# Mutating a minibinder against a transthyretin-like protein

The target is a transthyretin-like family protein from *Panagrellus redivivus*.

Target sequence: MKLHVVLLVVAFQLVSADERKFYAIKGRIFCNGAVIPKFVFKTVEHDTFKDDVREYYAYQSTIDLEAFDDDGFFNFDLELELIIPFKCGSCQGAIVRNIGTNYQFDSLAAAQSNVYRFGDIELSKLCRYFFSY

Starting binder: MIKAKVPLGLDFEIYVDEKGRIFIVVEESKDEPVIFWNNDVSDDDMPYDFLYKLSKKEKPNTVKNLGNYEVVKVEEKEDEDGKYLEIVLEKKKQ

Here is the predicted structure of the unmutated complex.
Amino acid sequence: MKLHVVLLVVAFQLVSADERKFYAIKGRIFCNGAVIPKFVFKTVEHDTFKDDVREYYAYQSTIDLEAFDDDGFFNFDLELELIIPFKCGSCQGAIVRNIGTNYQFDSLAAAQSNVYRFGDIELSKLCRYFFSY
Amino acid sequence: MIKAKVPLGLDFEIYVDEKGRIFIVVEESKDEPVIFWNNDVSDDDMPYDFLYKLSKKEKPNTVKNLGNYEVVKVEEKEDEDGKYLEIVLEKKKQ
Repeated sequence: MKLHVVLLVVAFQLVSADERKFYAIKGRIFCNGAVIPKFVFKTVEHDTFKDDVREYYAYQSTIDLEAFDDDGFFNFDLELELIIPFKCGSCQGAIVRNIGTNYQFDSLAAAQSNVYRFGDIELSKLCRYFFSY
Repeated sequence: MIKAKVPLGLDFEIYVDEKGRIFIVVEESKDEPVIFWNNDVSDDDMPYDFLYKLSKKEKPNTVKNLGNYEVVKVEEKEDEDGKYLEIVLEKKKQ
């Protein structure tokens, strides 16, 4: 009876300690060549049972994120997405990017050496696919 | 009348959700979609439900389900940036 409790505690501690995945994301977005002072972006880690959704603010057109996920389950590094909602003039939409497992690491130092970079995106060029009334 | 403009040769899909929002998903590069929609929305009403389904690659795609909208015209056009499709959608009349 007491042995069951000890095994559960040890298993829990080991899983928590060894399951972190780190990632780094860099890039910029612009509207008609202009700097965007502030915008929202999100990361979503898809889990079979529950998504882990995190919200961030970016400033001066720049995403520069270092983060980790401490979900210690078998499919924990499977589905990481970056979502950048935007509005540029009358155009509104979202940029969606898959952050593959080749950008997810067991240490921050490794993530900092292998940054997911989406470059510079000019939203007005994307807005060629927009609605009008 | 709503007009969508899609450069010729790009893959795209049009969706309408349960709230009547129209989405165009365009994939300029593999696994790099950009999504556009026709509603002006607040941060509280952002279509994250649609975006999360798309990122899971769960296509809510019934090509036949445009909700209260119908395609009334598809026309190839050309401007200074090249050839494109103009897709005209109108709300169904009662």

Every structure and binding outcome here is computed, not measured.

## M1A and D31S

Is the binder weaker or stronger with M1A and D31S? Weaker, by prediction, so the starting binder remains the reference, our best design so far.

Binder M1 grazes target Y133, whereas alanine finds no lasting contact. In a binder loop, D31 brushes target V96 and N98, and serine brushes only V96. Such faint contacts do little to explain the decline.

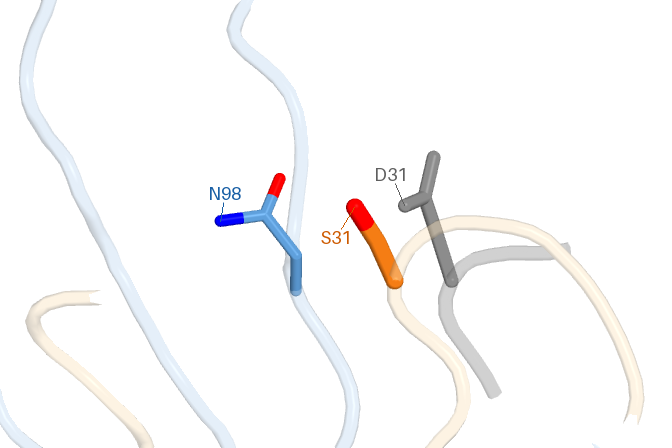
D31S beside target N98, with the old side chain gray, the new one orange and the target blue. Throughout, dashed lines are the polar contacts of just the one model drawn; the text goes by what most predictions agree on, which may be fewer bonds.

## E28V and P33T

Do E28V and P33T enhance affinity, reduce it or leave it alone? They are predicted to enhance it, and this design becomes the reference.

On binder strand 3, valine gives up E28's hydrogen bond and packing with target Y129. On strand 4, threonine keeps proline's backbone bond to target V96 but drops its other contacts. Nearby, binder D31 gains a backbone bond to target N98, and binder E32 a salt bridge to target R97. Removing proline may let the strands pair further, though neither mutation is tested alone.

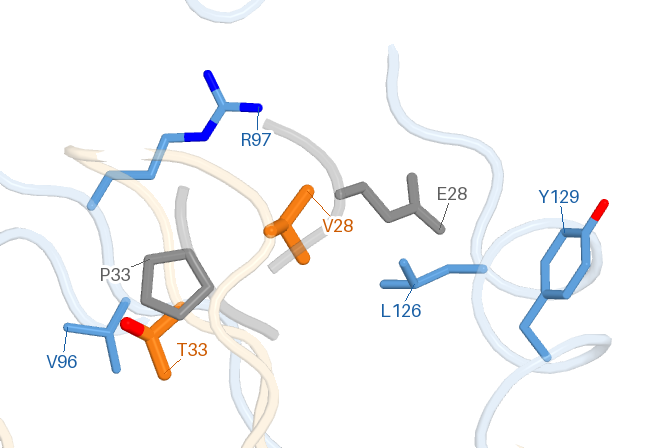
P33T and E28V with target V96, R97, L126 and Y129.

## P7G, F36W and K56E

Will the design with P7G, F36W and K56E bind worse? Yes, it is expected to, and the reference stands.

Binder F36, on strand 4, nestles among target F86, C91, L126, C127 and F130. Tryptophan hydrogen-bonds to the L126 backbone but loses F86 and both cysteines, suggesting that it is too bulky for this hydrophobic patch. Glycine also loosens strand 1's contact with target Y129 and F130, and K56E removes the binder helix's salt bridge to target D51.

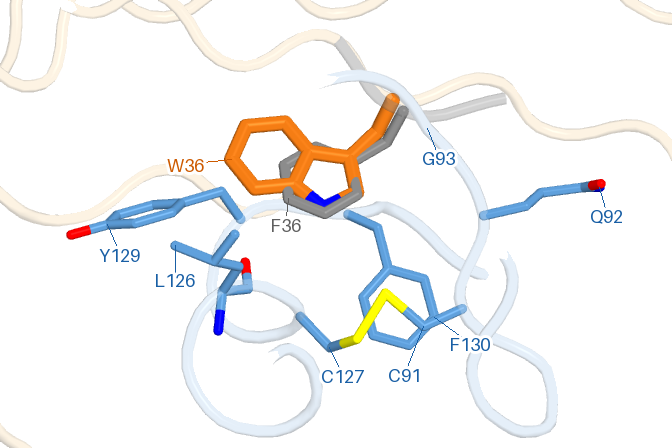
F36W among target C91, L126, C127, Y129 and F130.

## I24V and D43M

Do I24V and D43M compromise binding? No, predicted binding matches the reference, and neither is kept.

Binder V24, on strand 3, reaches target F131, and the loop's M43 reaches target P85, where the old residues had no stable contacts. Meanwhile binder Y48 trades target K42 and P85 for V44 and D51. The gains and losses may cancel.

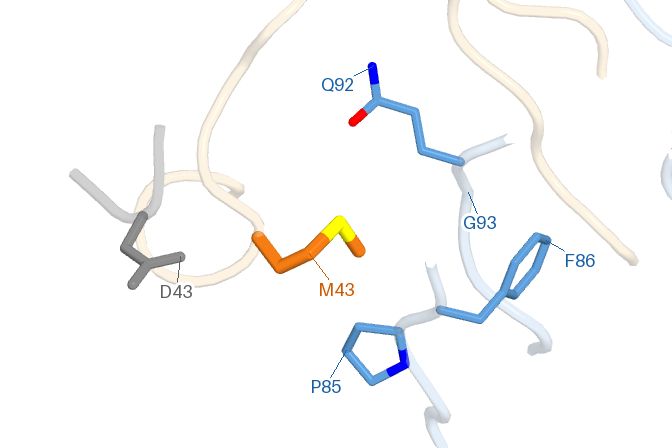
D43M near target P85, F86 and Q92, with the old binder overlaid on the new pose.

## I2A and V41E

Weaker or stronger with I2A and V41E? Neither, in the prediction, so the reference stays.

On binder strand 1, alanine still rests against target Y133, as isoleucine did. In the loop, glutamate loses only V41's glancing contact with target Q92. Neither original side chain seems essential in this pose.

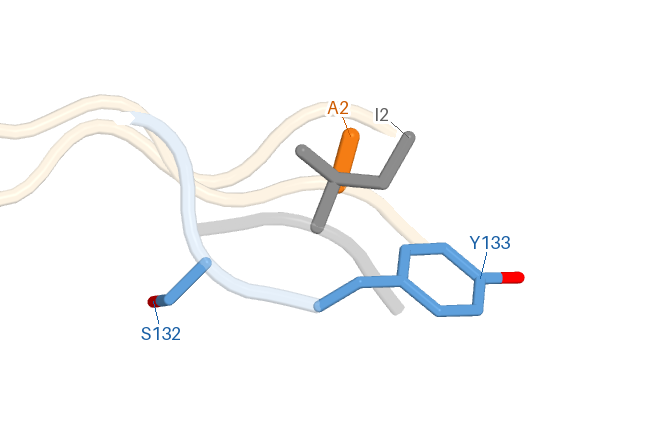
I2A beside target S132 and Y133.

## A4I, F36M and D40Y

Are A4I, F36M and D40Y together affinity-enhancing, reducing or neutral? They are modelled as neutral and are not carried forward.

Binder M36 retains target F86, C91, C127 and F130, exchanging L126 for F131. A flexible, nonpolar side chain can plausibly fill much of phenylalanine's space. Binder I4 also leans on target F131, while the loop's Y40 replaces a salt bridge to target K87 with a hydrogen bond and packing.

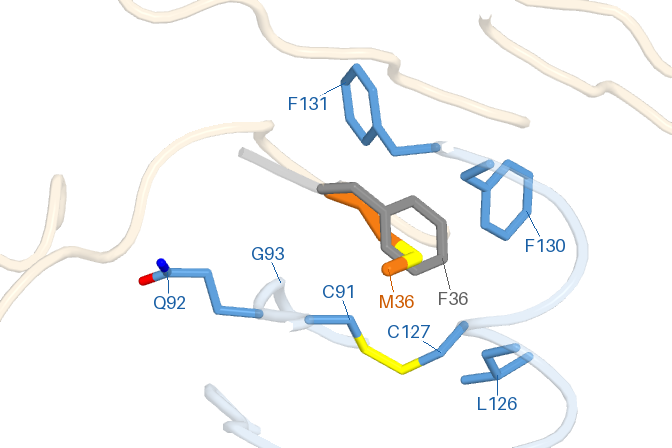
F36M among target C91, L126, C127, F130 and F131.

## V41N and K56G

Is the V41N and K56G design going to bind worse? No, it is predicted to bind about equally, leaving the reference in place.

Binder N41 makes no lasting contact. Glycine removes the salt bridge to target D51, but its helix neighbours Y52 and S55 gain hydrogen bonds to target K42 and H46, respectively. That bridge therefore looks replaceable.

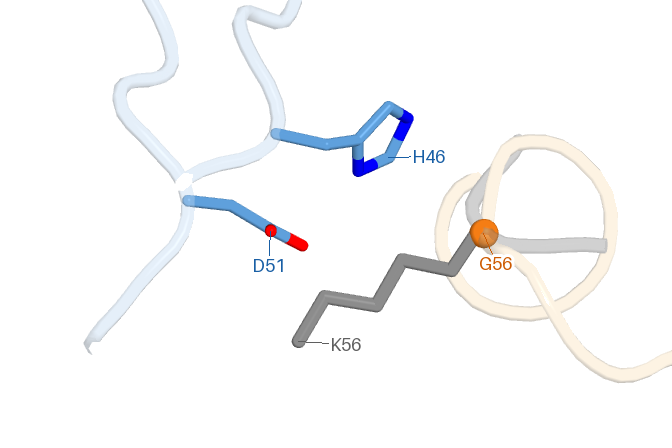
K56G near target H46 and D51.

## P7F, F36N and N38Y

Do P7F, F36N and N38Y compromise binding? Yes, predicted binding suffers, and they are dropped.

Binder N36 hydrogen-bonds to the backbone of target Q92 but keeps only F130 from the hydrophobic patch, which a small polar residue probably covers poorly. Binder F7 also shifts from target Y129 and F130 to R128, and the loop's Y38 loses contact with target S132, so the blame may be shared.

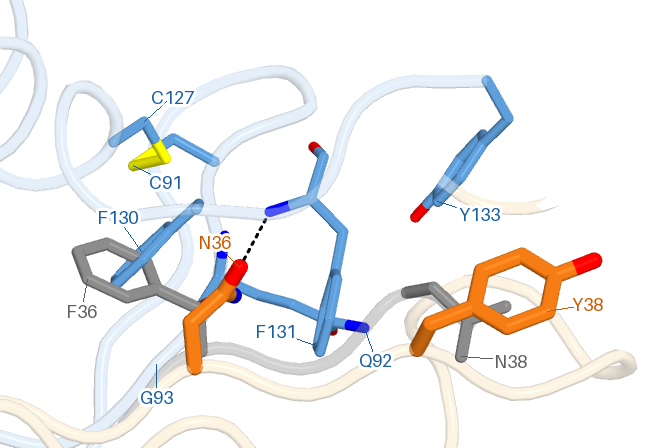
F36N and N38Y with target C91, Q92, C127, F130 and Y133.

## D31P and F36Y

Do D31P and F36Y make the binder weaker or stronger? Weaker, as computed, so the reference holds.

Proline has no amide hydrogen to donate, which may explain why binder position 31 loses its backbone bond to target N98. Binder Y36 hydrogen-bonds to the backbone of target L126 but leaves F86, C127 and F130. As with tryptophan and asparagine, a new hydrogen bond seems a poor trade for nonpolar packing.

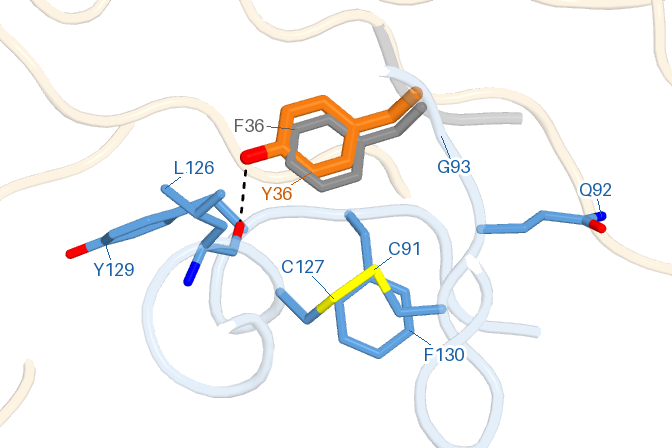
F36Y among target C91, L126, C127 and F130.

## K5L and V6I

Would you class K5L and V6I as affinity-enhancing, reducing or neutral? Enhancing, by prediction, and both enter the reference.

Where binder K5 lay against target Y129, L5 forms a backbone bond with it, and binder K3 gains another with target F131. Binder I6, like valine, only skims Y129. The benefit plausibly comes from strand 1 pairing better with the target's C-terminal stretch, although binder Y48 also moves onto target V44 and V53.

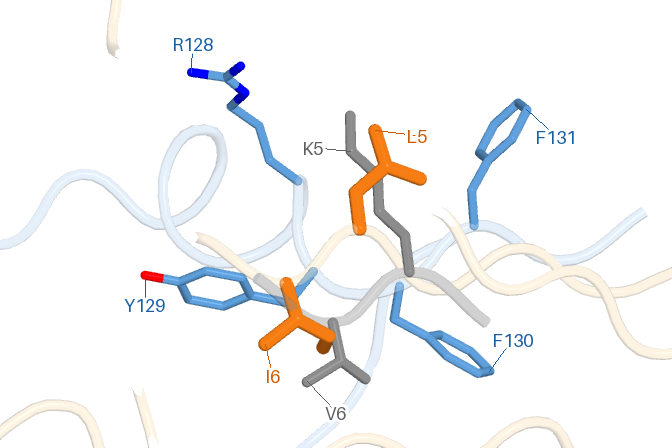
K5L and V6I alongside target R128, Y129, F130 and F131.

## A4W and I6K

Will A4W and I6K make binding worse? Yes, modelled binding is worse, and neither is retained.

Despite its size, binder W4 only brushes target Y129, F130 and F131. Binder K6 loses a light touch on Y129, and binder F36 loses its packing there. Bulk and charge may unsettle strand 1, but these small changes leave the cause unclear.

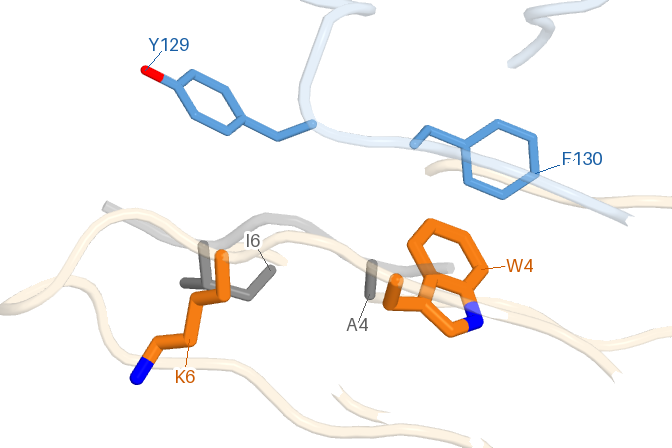
A4W and I6K near target Y129 and F130.

## I35L and D49T

Do I35L and D49T compromise binding relative to the reference? Yes, they are predicted to, and both are discarded.

Binder L35, on strand 4, keeps the backbone bond to target A94 and adds packing against A94 and V96, while the helix's T49 merely grazes target H46 and D51. However, binder L51 and S55 lose their hold on A94 and V96, and binder K56 loses a salt bridge to target E81. Leucine may be crowding out the helix.

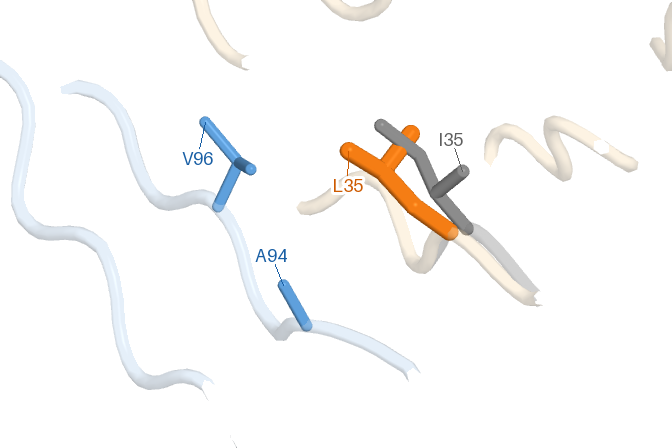
I35L beside target A94 and V96.

## P7I and T33S

Weaker or stronger with P7I and T33S? Far weaker, in the prediction, so the reference is unchanged.

Binder I7 still meets target Y129, and binder S33 keeps the backbone bond to target V96. The losses lie elsewhere: binder L5's backbone bond to Y129, and the packing of binder I24 and L51 against target F130 and A94. P7 may help position strand 1, but contacts at the mutated sites do not explain so large a fall.

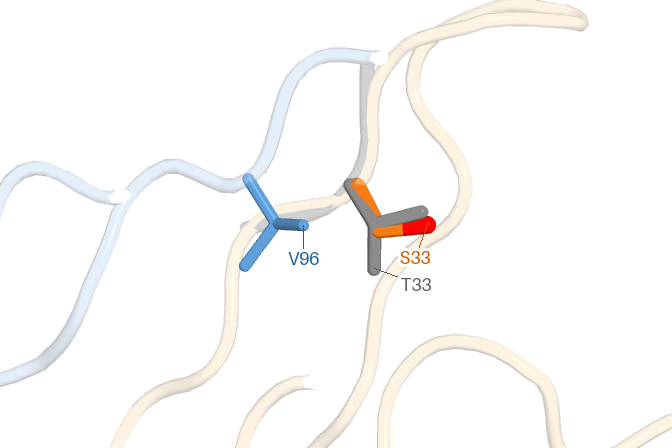
T33S beside target V96.

## M1F and A4G

Do M1F and A4G raise affinity, reduce it or make no difference? They reduce predicted affinity and are set aside.

In this reference, binder M1 both packs against target Y133 and shares a backbone bond with it. Phenylalanine only grazes Y133, and binder K3 loses its backbone bond to target F131. The end of strand 1 appears to fray, perhaps helped by glycine's flexibility.

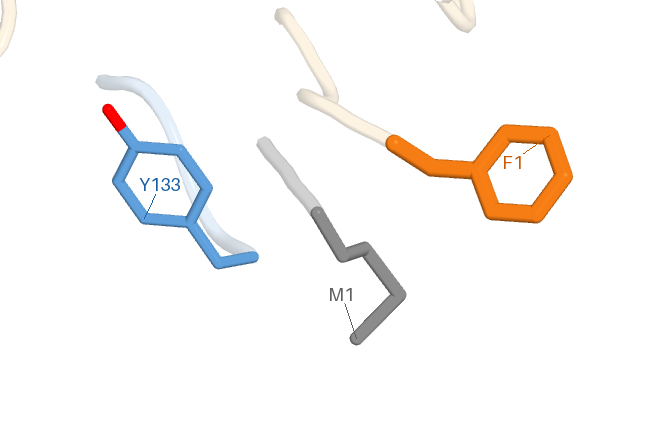
M1F beside target Y133.

## M1W and L5F

Is the M1W and L5F design going to bind worse? Yes, that is the prediction, and we keep the reference.

Binder positions 1 and 5 lose their backbone bonds to target Y133 and Y129, leaving only light contacts. Although this stretch of the target is rich in aromatics, large rings on the binder may obstruct strand pairing.

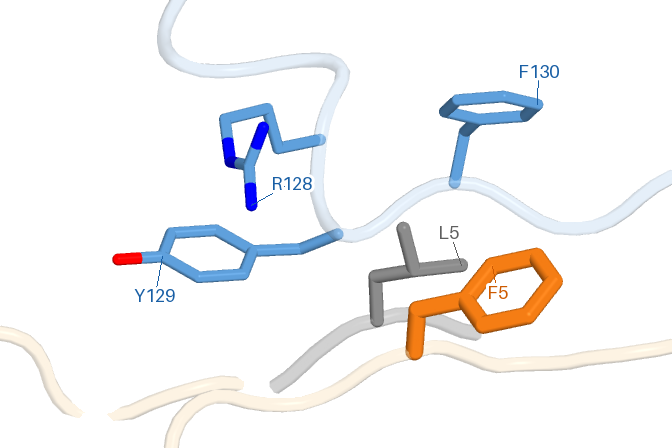
L5F near target R128, Y129 and F130.

## L10F and D31G

Is binding compromised by L10F and D31G? Yes, as modelled, so neither goes forward.

The binder loop residue L10 rests on target Y129, and phenylalanine loses that contact. Binder G31 preserves the backbone bond to target N98, while binder Y48 slips from target V44 and V53 back to K42 and P85. Lost packing or a floppier loop could be responsible.

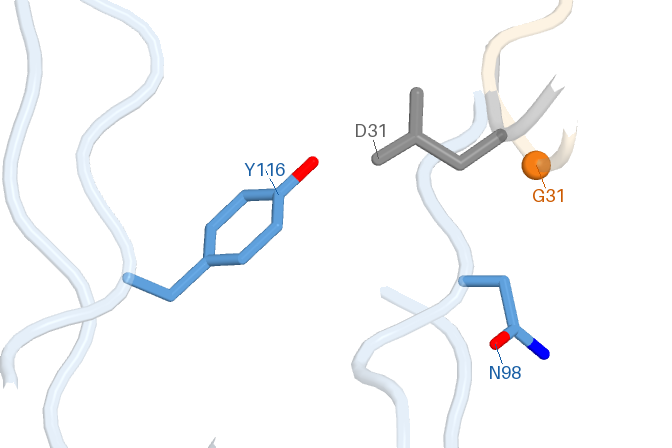
D31G near target N98 and Y116.

## N38P, N39P and D43M

Is the binder weaker or stronger with N38P, N39P and D43M? It is predicted to be stronger and becomes the reference.

In the loop after binder strand 4, P38 trades packing against target F130 for a backbone hydrogen bond to target Q92. Binder P39 keeps such a bond, and V41 gains one. Where D43 had no lasting partner, M43 lies across target P85, F86 and K87. Since D43M appeared earlier in a neutral design, the prolines may stiffen the loop into a shape that seats methionine, though the reference has also changed since then.

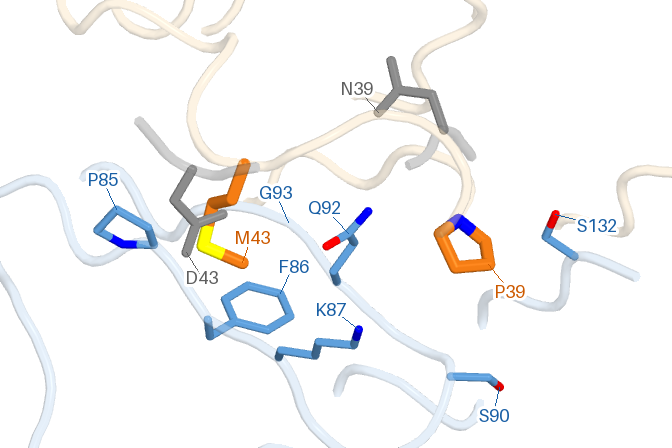
D43M and N39P with target P85, F86, K87 and Q92.

## M1Y, L5V and D31Y

Are M1Y, L5V and D31Y affinity-enhancing, reducing or neutral? They are computed to be affinity-reducing and are left behind.

Binder Y1 touches target Y133 but loses the backbone bond, as the other aromatics did. Binder V5 stays bonded to target Y129 but leaves F131. Binder Y31 still pairs with target N98 but lacks aspartate's hydrogen bond to target Y116. Any of these losses could matter.

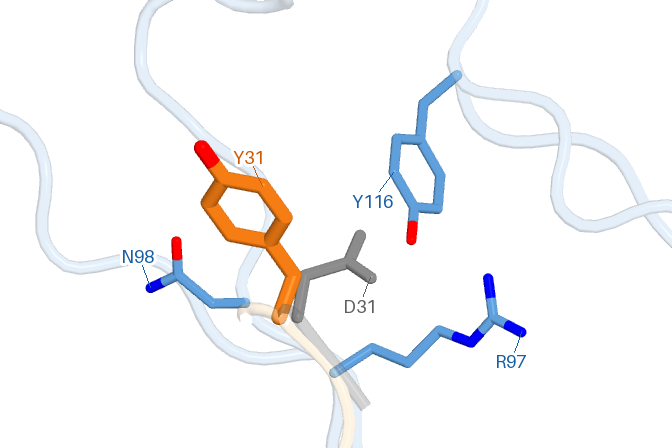
D31Y near target R97, N98 and Y116.

## K3I, V41L and Y52Q

Will the design with K3I, V41L and Y52Q bind worse? Yes, far worse by prediction, and the reference stands.

On the binder helix, Q52 hydrogen-bonds to target H46 and E81, where tyrosine packed, and the loop's L41 keeps its bond to target Q92. But binder I3 pairs with target S132 instead of F131, and binder M1 and I2 lose target Y133 and F130. A slipped strand register may outweigh the new polar contacts.

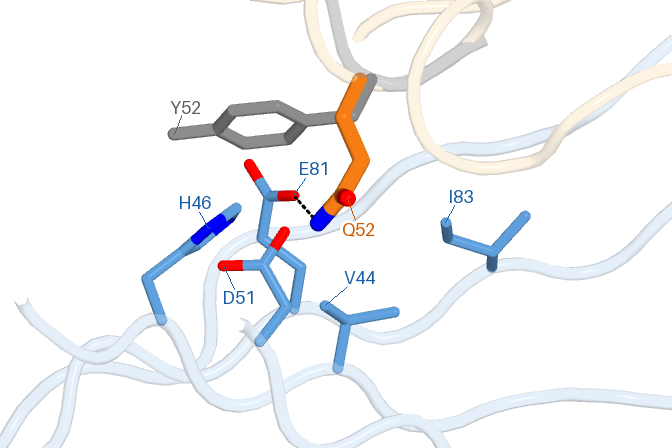
Y52Q among target V44, H46, D51, E81 and I83.

## What the predictions favor

The best design carries K5L, V6I, E28V, P33T, N38P, N39P and D43M. It is predicted to bind far better than the starting binder, with a confidently modelled interface.

Final binder: MIKALIPLGLDFEIYVDEKGRIFIVVEVSKDETVIFWPPDVSMDDMPYDFLYKLSKKEKPNTVKNLGNYEVVKVEEKEDEDGKYLEIVLEKKKQ

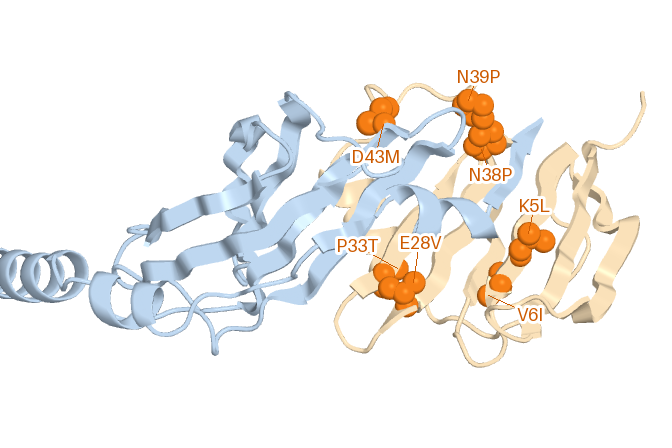
The final complex, with the target pale blue, the binder pale orange and the mutated side chains as orange spheres.

The predictions favor backbone pairing along two stretches of the target. Binder M1, K3 and L5 pair with target Y133, F131 and Y129, while binder D31, T33, I35 and W37 pair with target N98, V96, A94 and Q92. Methionine at position 1, leucine at 5, proline at 7 and aspartate at 31 are preferred: every design replacing one of them fares worse.

Binder position 36 calls for a nonpolar side chain against target F86, C91, L126, C127 and F130, with phenylalanine favored and methionine apparently tolerated. The following loop does best with prolines at 38 and 39 and methionine at 43. Around these, the binder helix supplies packing through Y48, L51 and Y52, and acidic binder residues meet target arginines, E32 at R97 and D79 and D81 at R128.

The predictions discourage aromatics at binder positions 1 and 5, hydrogen-bonding side chains at 36, and mutations that shift strand 1's register or displace the helix. Because every design combines mutations, these preferences for individual positions remain inferences.